A tryptophan in a loop, flanked by leucine and glutamine, is the most distinctive residue of this site on a bacterial YlxP-like protein. The binder is a nanobody, numbered sequentially along its chain rather than by an antibody scheme. Nothing here is measured: the structures are predicted, and each effect on binding is a judgment drawn from how a model rates the interface.

Target sequence: MIVSAEIDGMIHGAQSLKEKRAVLRRVQSRIQNEFNVSVSEIDHQNLWQRTKIGVVTISYDYKKAEQTIQKVLHFIDSFPGFERMDTFLERL

Starting nanobody: QVQLQESGGGLVQPGGSLRLSCAASGSISSFLQIGWYRQVPGKERELVATIESDGYTYFADSARGRFTISRGNAKNTVYLQMNNLKPEDTAVYYCWSQSDEDGDTGTWGQGTQVTVSS

A model of the two together, with the target as the first chain:
């Protein structure tokens, strides 16, 4: 069972693409180390503050997969310098 | 070379309003985004608001609900409408832009002073 999330975010402290990418690398690395998920920036790669992150996980049922995604979202909400905006979850 | 000129700063009383303008001159026809930062002396620049070429807008928590951002009809001008101003809004406000030709650093205006005091 696969669940995905598309996460709109703002890196409001970034004043360059280099600074945005540094924050994104930290966010992605922390997510990959703490959760069994795949994560990537899927849009807005050329903007300093705006990003869209895709996260996907697999489990034995949809409820378990969604719980993993919710833990990832909670972690993102606590990450300094990253503000989560709209989030769209989908069962695949 | 793109140049940005801010205008509309000044002295206002608490609860008052100001409209800041940012005009691009010598610019290419498209920007990825344009926005406003502000700076209090001795502190880092703080993002206030942005507007992207597709009309997407973002506001910092300190500005949300009180400020609006818009583009002029010619798309070379961006406005920041600041309502219900507070003493903590006192700062130098900088217009800033990113375009395909600006590389990693973008373009900054010279700044306009906004002072909110009785």
């Amino acid at each position: 069972m696969i669940v995905s999330a598309e996460i709109d975010g703002m890196i409001h402290g970034a004043q360059s693409l280099k600074e945005k990418r540094a924050v994104l690398r930290r966010v992605q690395s922390r997510i990959q180390n703490e959760f069994n998920v795949s994560v990537s920036e899927i849009d807005h790669q050329n903007l300093w503050q705006r990003t869209k992150i895709g996260v996907v996980t697999i489990s034995y049922d949809y409820k378990k997969a969604e719980q993993t995604i919710q833990k990832v979202l909670h972690f993102i909400d606590s990450f300094p310098g990253f503000e989560r905006m709209d989030t769209f979850l989908e069962r695949l | 070379q793109v140049q940005l000129q801010e205008s509309g700063g000044g002295l206002v009383q608490p609860g008052g309003s100001l409209r800041l303008s940012c005009a691009a001159s010598g610019s290419i026809s498209s920007f990825l985004q344009i926005g406003w930062y502000r700076q209090v002396p001795g502190k880092e620049r703080e993002l206030v608001a942005t507007i992207e070429s597709d009309g997407y807008t973002y506001f910092a928590d300190s500005a949300r609900g009180r400020f609006t951002i818009s583009r002029g009809n010619a798309k070379n001008t961006v406005y920041l409408q600041m309502n219900n101003l507070k003493p903590e809004d006192t700062a130098v406000y900088y217009c800033w832009s990113q375009s395909d030709e600006d590389g990693d650093t973008g373009t900054w205006g010279q700044g306009t002073q906004v002072t909110v005091s009785s």

Every substitution is in the binder. Each design is built on, and compared with, the best so far, called the working design.

## Design 1

Problem: What does D102N, in CDR3, do to the starting nanobody?

Solution: The variant is more likely to bind, by the model, and becomes the working design. The start cannot be placed reliably on the target, whereas this design can. Asn102 only grazes target Leu17, too little to explain the gain. Removing a negative charge from an acidic loop may help.

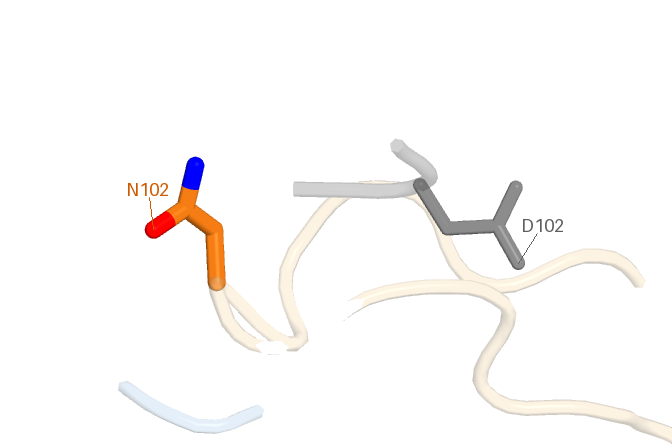
D102N, with the old binder laid onto the new pose and no target residue near enough to draw; close-ups show old side chains gray, new ones orange and target residues blue. Only one of the repeated predictions is pictured each time, with dashes for its possible hydrogen bonds; the text follows the consensus of the predictions, so the two can differ.

## Design 2

Problem: Y58F removes a hydroxyl from CDR2. What follows?

Solution: The modelled interface deteriorates, so Tyr58 stays. The tyrosine rests on target Met10 and Met85 and hydrogen-bonds to Glu83. Phenylalanine cannot make that bond, and no dependable pose emerges. An aromatic ring here may need its polar anchor.

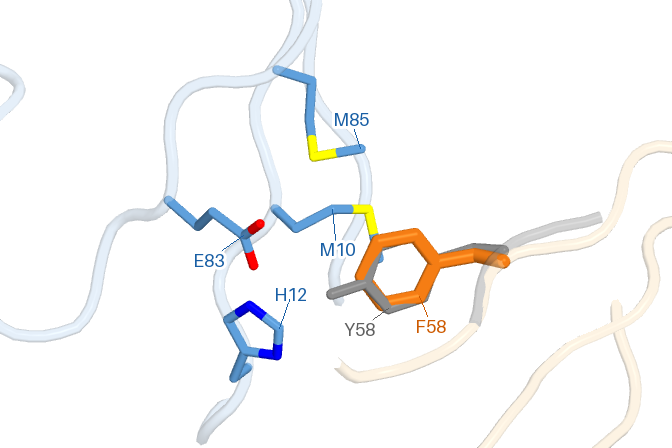
Y58F beside target Met10, His12, Glu83 and Met85.

## Design 3

Problem: How does Y56V, also in CDR2, fare?

Solution: It is inferior by the score and is dropped. Tyr56 lies against target Arg50, and with valine the pose becomes uncertain. A short, branched side chain probably cannot replace the broad face that a ring offers an arginine.

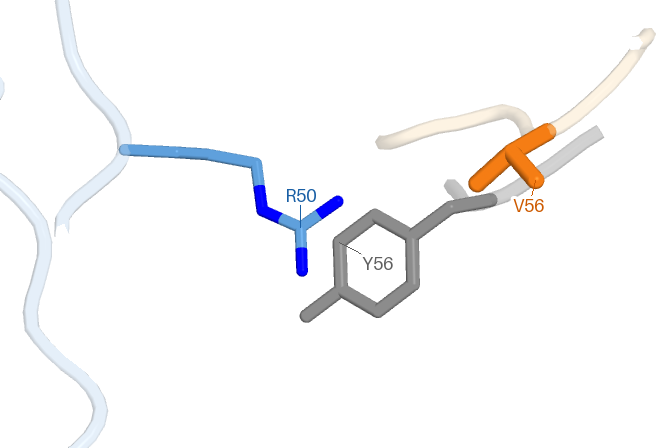
Y56V beside target Arg50.

## Design 4

Problem: What happens with Q33N+Y56I, spanning CDR1 and CDR2?

Solution: The pair is less likely to bind, by the model, and neither substitution is kept. Gln33 packs against target Leu47 and hydrogen-bonds to Gln49, while Tyr56 covers Arg50. The variant has no trustworthy placement. Asparagine's shorter reach, the missing ring or both could be responsible.

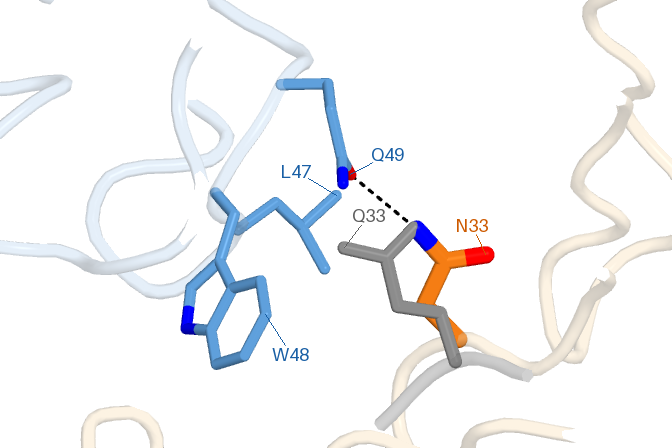
Q33N beside target Leu47, Trp48 and Gln49.

## Design 5

Problem: What is the effect of Y56F?

Solution: The modelled interface holds about level, and Tyr56 is retained. Phenylalanine sits against target Arg50 just as tyrosine does. The hydroxyl therefore looks dispensable here, while the ring may supply a cation–π interaction with the arginine.

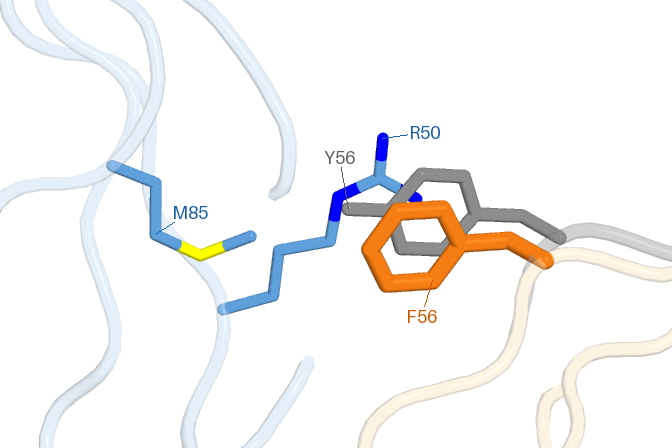
Y56F beside target Arg50 and Met85.

## Design 6

Problem: Y56M+G106Y alters CDR2 and CDR3. How does it compare?

Solution: It is far inferior by the score and is discarded. In the working design, Tyr56 meets target Arg50 and Gly106 just brushes Trp48. The variant's pose is unreliable. Methionine lacks the ring, and a tyrosine replacing glycine could crowd the tryptophan or restrict the loop, but these effects cannot be separated.

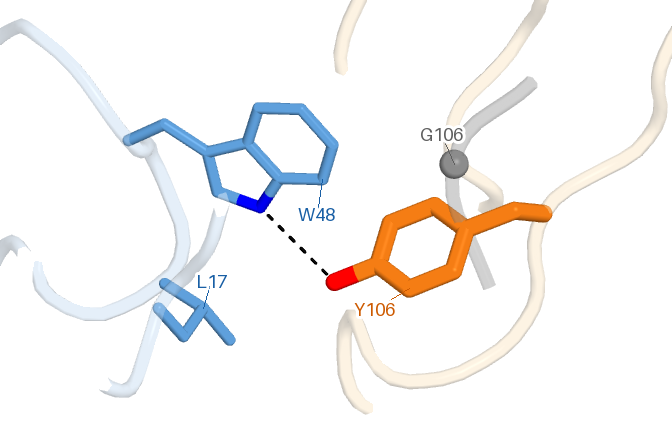
G106Y beside target Leu17 and Trp48.

## Design 7

Problem: What comes of L32Y in CDR1?

Solution: By the model, binding becomes less likely, so Leu32 remains. The leucine makes only light contact with target Asn46 and Leu47, yet with tyrosine the model finds no convincing pose. The larger, stiffer side chain may fit poorly against this loop.

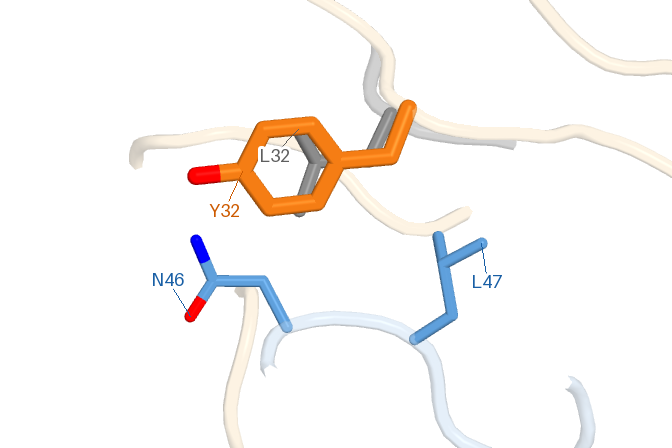
L32Y beside target Asn46 and Leu47.

## Design 8

Problem: How does the model respond to Q33D?

Solution: The modelled interface deteriorates sharply, and Gln33 is kept. Glutamine both leans on target Leu47 and hydrogen-bonds to Gln49, while the aspartate variant cannot be positioned with confidence. Aspartate is shorter, cannot donate a side-chain hydrogen bond and would bring charge near a leucine, all plausible costs.

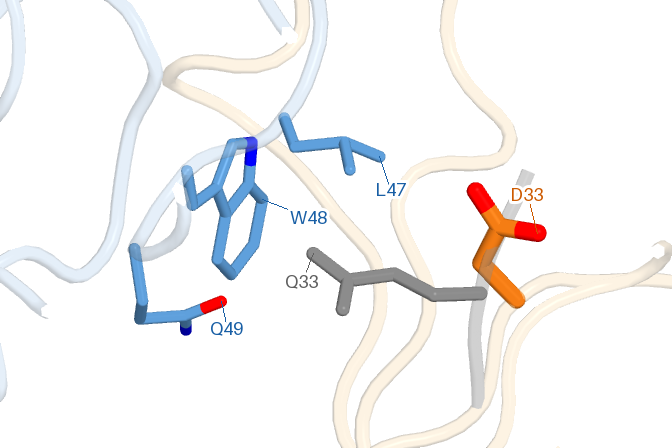
Q33D beside target Leu47, Trp48 and Gln49, with the variant laid onto the earlier design's pose.

## Design 9

Problem: Q98N shortens an amide side chain in CDR3. What results?

Solution: The two designs are about equal by the score, and Gln98 stays. Asparagine still packs against target Trp48 but gives up glutamine's hydrogen bonds to the backbone of Asn46 and Trp48. Elsewhere, binder Gln33 gains a bond to that tryptophan's backbone, and binder Tyr58 loses contact with target Met85. The gains and losses seem to cancel.

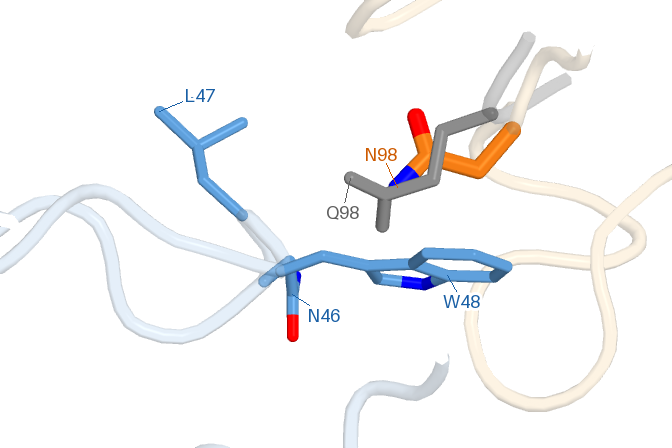
Q98N beside target Asn46, Leu47 and Trp48.

## Design 10

Problem: Where does Y58N+D104I, in CDR2 and CDR3, leave the binder?

Solution: It is much less likely to bind, by the model, and both substitutions are dropped. Tyr58 covers target Met10 and Met85 and bonds to Glu83, while Asp104 skims Ser16, Leu17, Lys18 and Trp48. No reliable pose remains. Asparagine offers methionines little nonpolar surface, and isoleucine removes a charge near a lysine, so either could contribute.

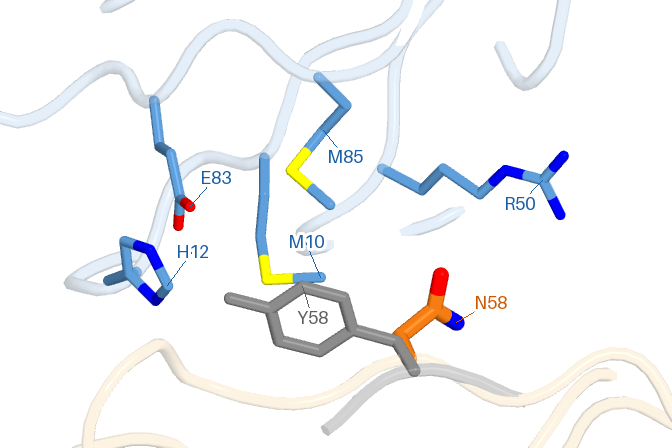
Y58N beside target Met10, His12, Arg50, Glu83 and Met85.

## Design 11

Problem: What does Y58L+W96S, in CDR2 and at the base of CDR3, do?

Solution: The modelled interface improves greatly, and this becomes the working design. Leu58 gives up the bond to target Glu83 but keeps contact with Met10 and Met85 and adds Gln49 and Arg50. Ser96 scarcely meets target Trp48, against which Trp96 had packed.

The binder's framework contacts shift too. Its Tyr37 now packs against target Trp48 and loses a bond to the backbone of Ala14. Its Arg45 hydrogen-bonds to target Gln15, and its Leu47 meets target Gln49. Removing a bulky tryptophan may let the target's own settle against the framework, and leucine may fit the methionines without needing a polar anchor. Neither substitution is tested alone, so the credit belongs to the pair.

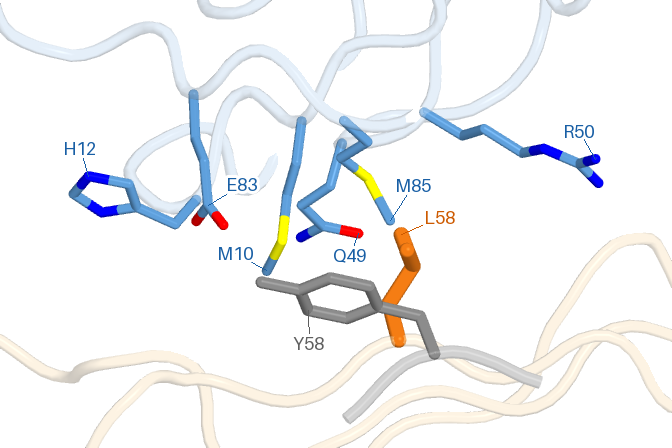
Y58L beside target Met10, His12, Gln49, Arg50, Glu83 and Met85.

## Design 12

Problem: How does D104A compare with the working design?

Solution: It is inferior by the score, so Asp104 stays. The aspartate's backbone hydrogen-bonds to the backbone of target Leu17, whereas alanine leaves only a glancing contact. Since alanine has the same backbone atoms, the acidic side chain presumably helps hold the loop in position.

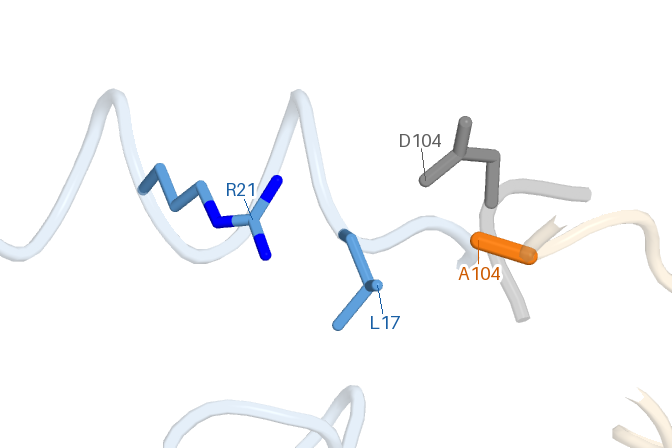
D104A beside target Leu17 and Arg21.

## Design 13

Problem: G103L adds a side chain in CDR3. What is the outcome?

Solution: The model finds this design more likely to bind, and it is carried forward. Leu103 preserves glycine's backbone hydrogen bond to target Trp48 and adds packing against Asn46. Binder Leu32 now packs against target Leu47, and binder Asp104 gains hydrogen bonds to the backbone of target Leu17 and Lys18. The leucine may both fill space and steady the loop.

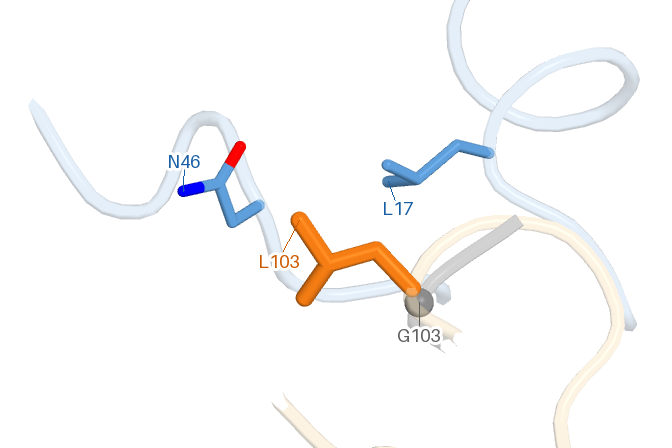
G103L beside target Leu17 and Asn46.

## Design 14

Problem: What does adding a hydroxyl with F59Y, in CDR2, do?

Solution: The modelled interface is essentially unchanged, and Phe59 is retained. Both rings make only marginal contact with target Met10. The position appears too peripheral for the hydroxyl to matter.

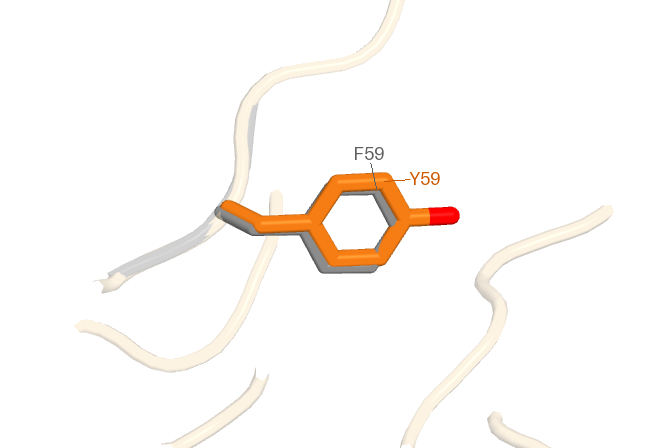
F59Y, with no target residue near enough to draw.

## Design 15

Problem: How does Y56Q fare?

Solution: Binding is less likely, by the model, and the substitution is dropped. Tyrosine packs against target Arg50, but glutamine hardly reaches it. A flexible amide seems a poor replacement for an aromatic face.

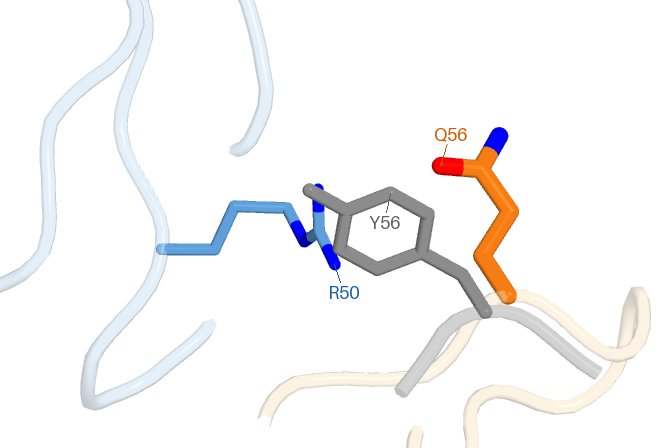
Y56Q beside target Arg50.

## Design 16

Problem: What follows from D104M?

Solution: The design is far inferior by the score, so Asp104 remains. Methionine keeps the backbone-to-backbone bond with target Leu17 and packs against Leu17 and Lys18. However, aspartate's side-chain bonds to their backbone disappear, as does the bond from the binder's backbone to target Trp48. Binder Leu32 also loses its packing on target Asn46 and Leu47, and binder Glu52 its packing on that same leucine.

Aspartate probably caps the start of the target's helix, where backbone NH groups lack partners. Nonpolar side chains cannot do this, which also fits the alanine and isoleucine results.

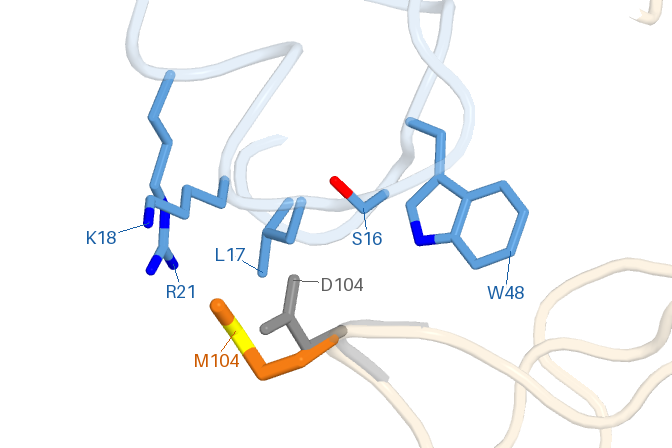
D104M beside target Ser16, Leu17, Lys18, Arg21 and Trp48.

## Design 17

Problem: What is the effect of T50L in CDR2?

Solution: The modelled interface deteriorates, and Thr50 stays. Leucine packs against target Gln49, which threonine only grazes, and binder Asp54 gains a salt bridge to target Arg50. But binder Gln33 loses its packing on target Leu47, binder Leu47 on Gln49, and binder Leu58 on Arg50. The extra bulk seems to displace neighbours that were already well seated.

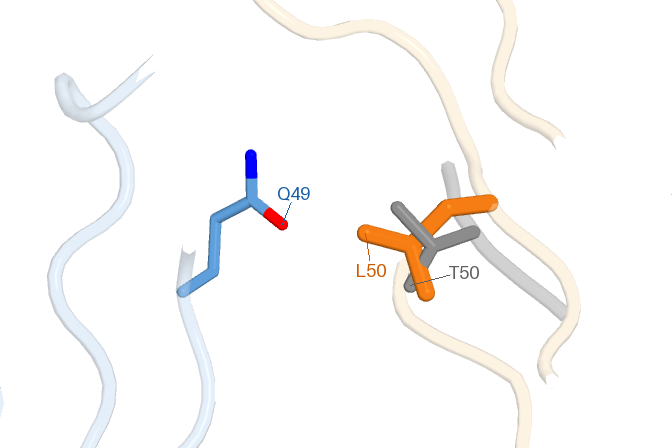
T50L beside target Gln49.

## Design 18

Problem: How does Y56L compare?

Solution: By the score it is inferior, so Tyr56 is kept. Leucine makes only faint contact with target Arg50. Binder Leu58 also loses its packing on that arginine, and binder Arg64 loses a salt bridge to target Glu83. Hydrophobicity alone appears insufficient, since only phenylalanine has matched tyrosine here.

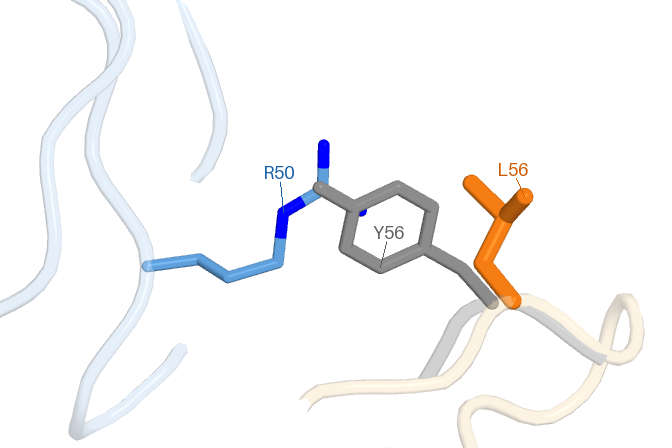
Y56L beside target Arg50.

## Design 19

Problem: L58S+L103Q makes two positions polar. What happens?

Solution: The pair is less likely to bind, by the model, and is not adopted. Ser58 still meets target Met10 but loses leucine's contacts with Arg50 and Met85. Gln103 keeps the backbone bond to target Trp48 but no longer packs against Asn46, and binder Leu32 loses its packing on target Leu47. Reduced nonpolar contact is a likely cause, though each substitution's share is unknown.

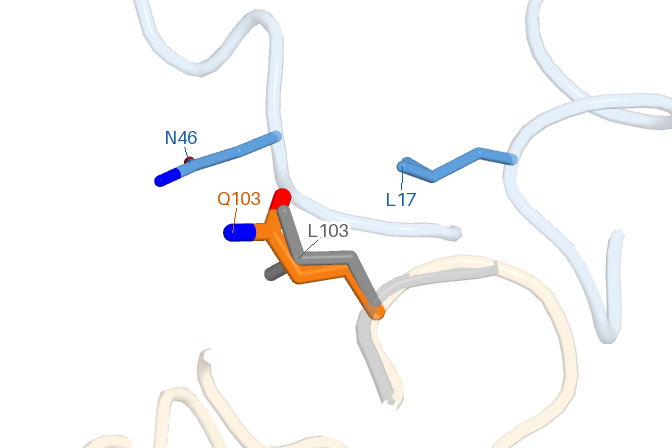
L103Q beside target Leu17 and Asn46.

## What the target wants

The best design overall is design 13, which carries Y58L+W96S+D102N+G103L. It is far superior to the start by the score, and its interface is predicted with confidence.

Final nanobody: QVQLQESGGGLVQPGGSLRLSCAASGSISSFLQIGWYRQVPGKERELVATIESDGYTLFADSARGRFTISRGNAKNTVYLQMNNLKPEDTAVYYCSSQSDENLDTGTWGQGTQVTVSS

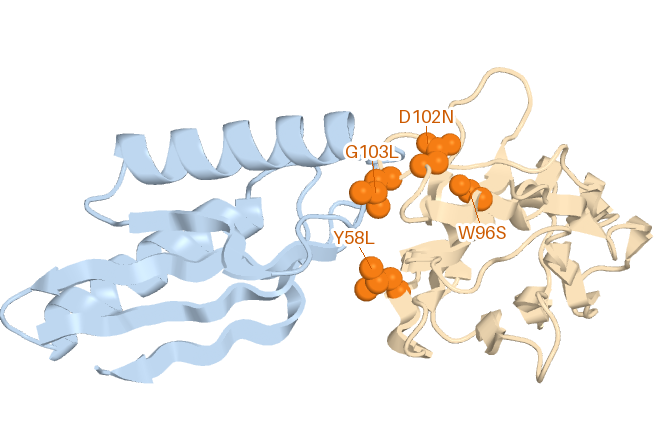
The final complex, with the target pale blue, the binder pale orange and side chains that differ from the start as orange spheres.

The predictions favor a binder that surrounds target Trp48 and its loop. Binder Tyr37, Gln98 and Trp108 pack against the tryptophan, and the backbone at 103 and 104 hydrogen-bonds to it. Leucines at binder positions 32 and 103 cover target Asn46, while binder Gln33 spans target Leu47 and Gln49. The framework also holds target Gln15, through Tyr37, Arg45 and Trp108.

Along the target's strands, the model prefers an aromatic ring at binder position 56 against Arg50. Leucine at 58 lies over target Met10 and Met85, and is favored together with serine at 96. Binder Glu52 and Arg64 form salt bridges to target Arg50 and Glu83, respectively, although binder Asp61 leaves a like charge near that glutamate. At the target's helix, the predictions favor aspartate at binder position 104, with neutral asparagine at 102.

The predictions argue against nonaromatic residues at 56, nonpolar residues at 104, aspartate at 33, phenylalanine at 58 and extra bulk at 32 or 50. A new contact is unlikely to help if it costs the hydrogen bonds and packing around it.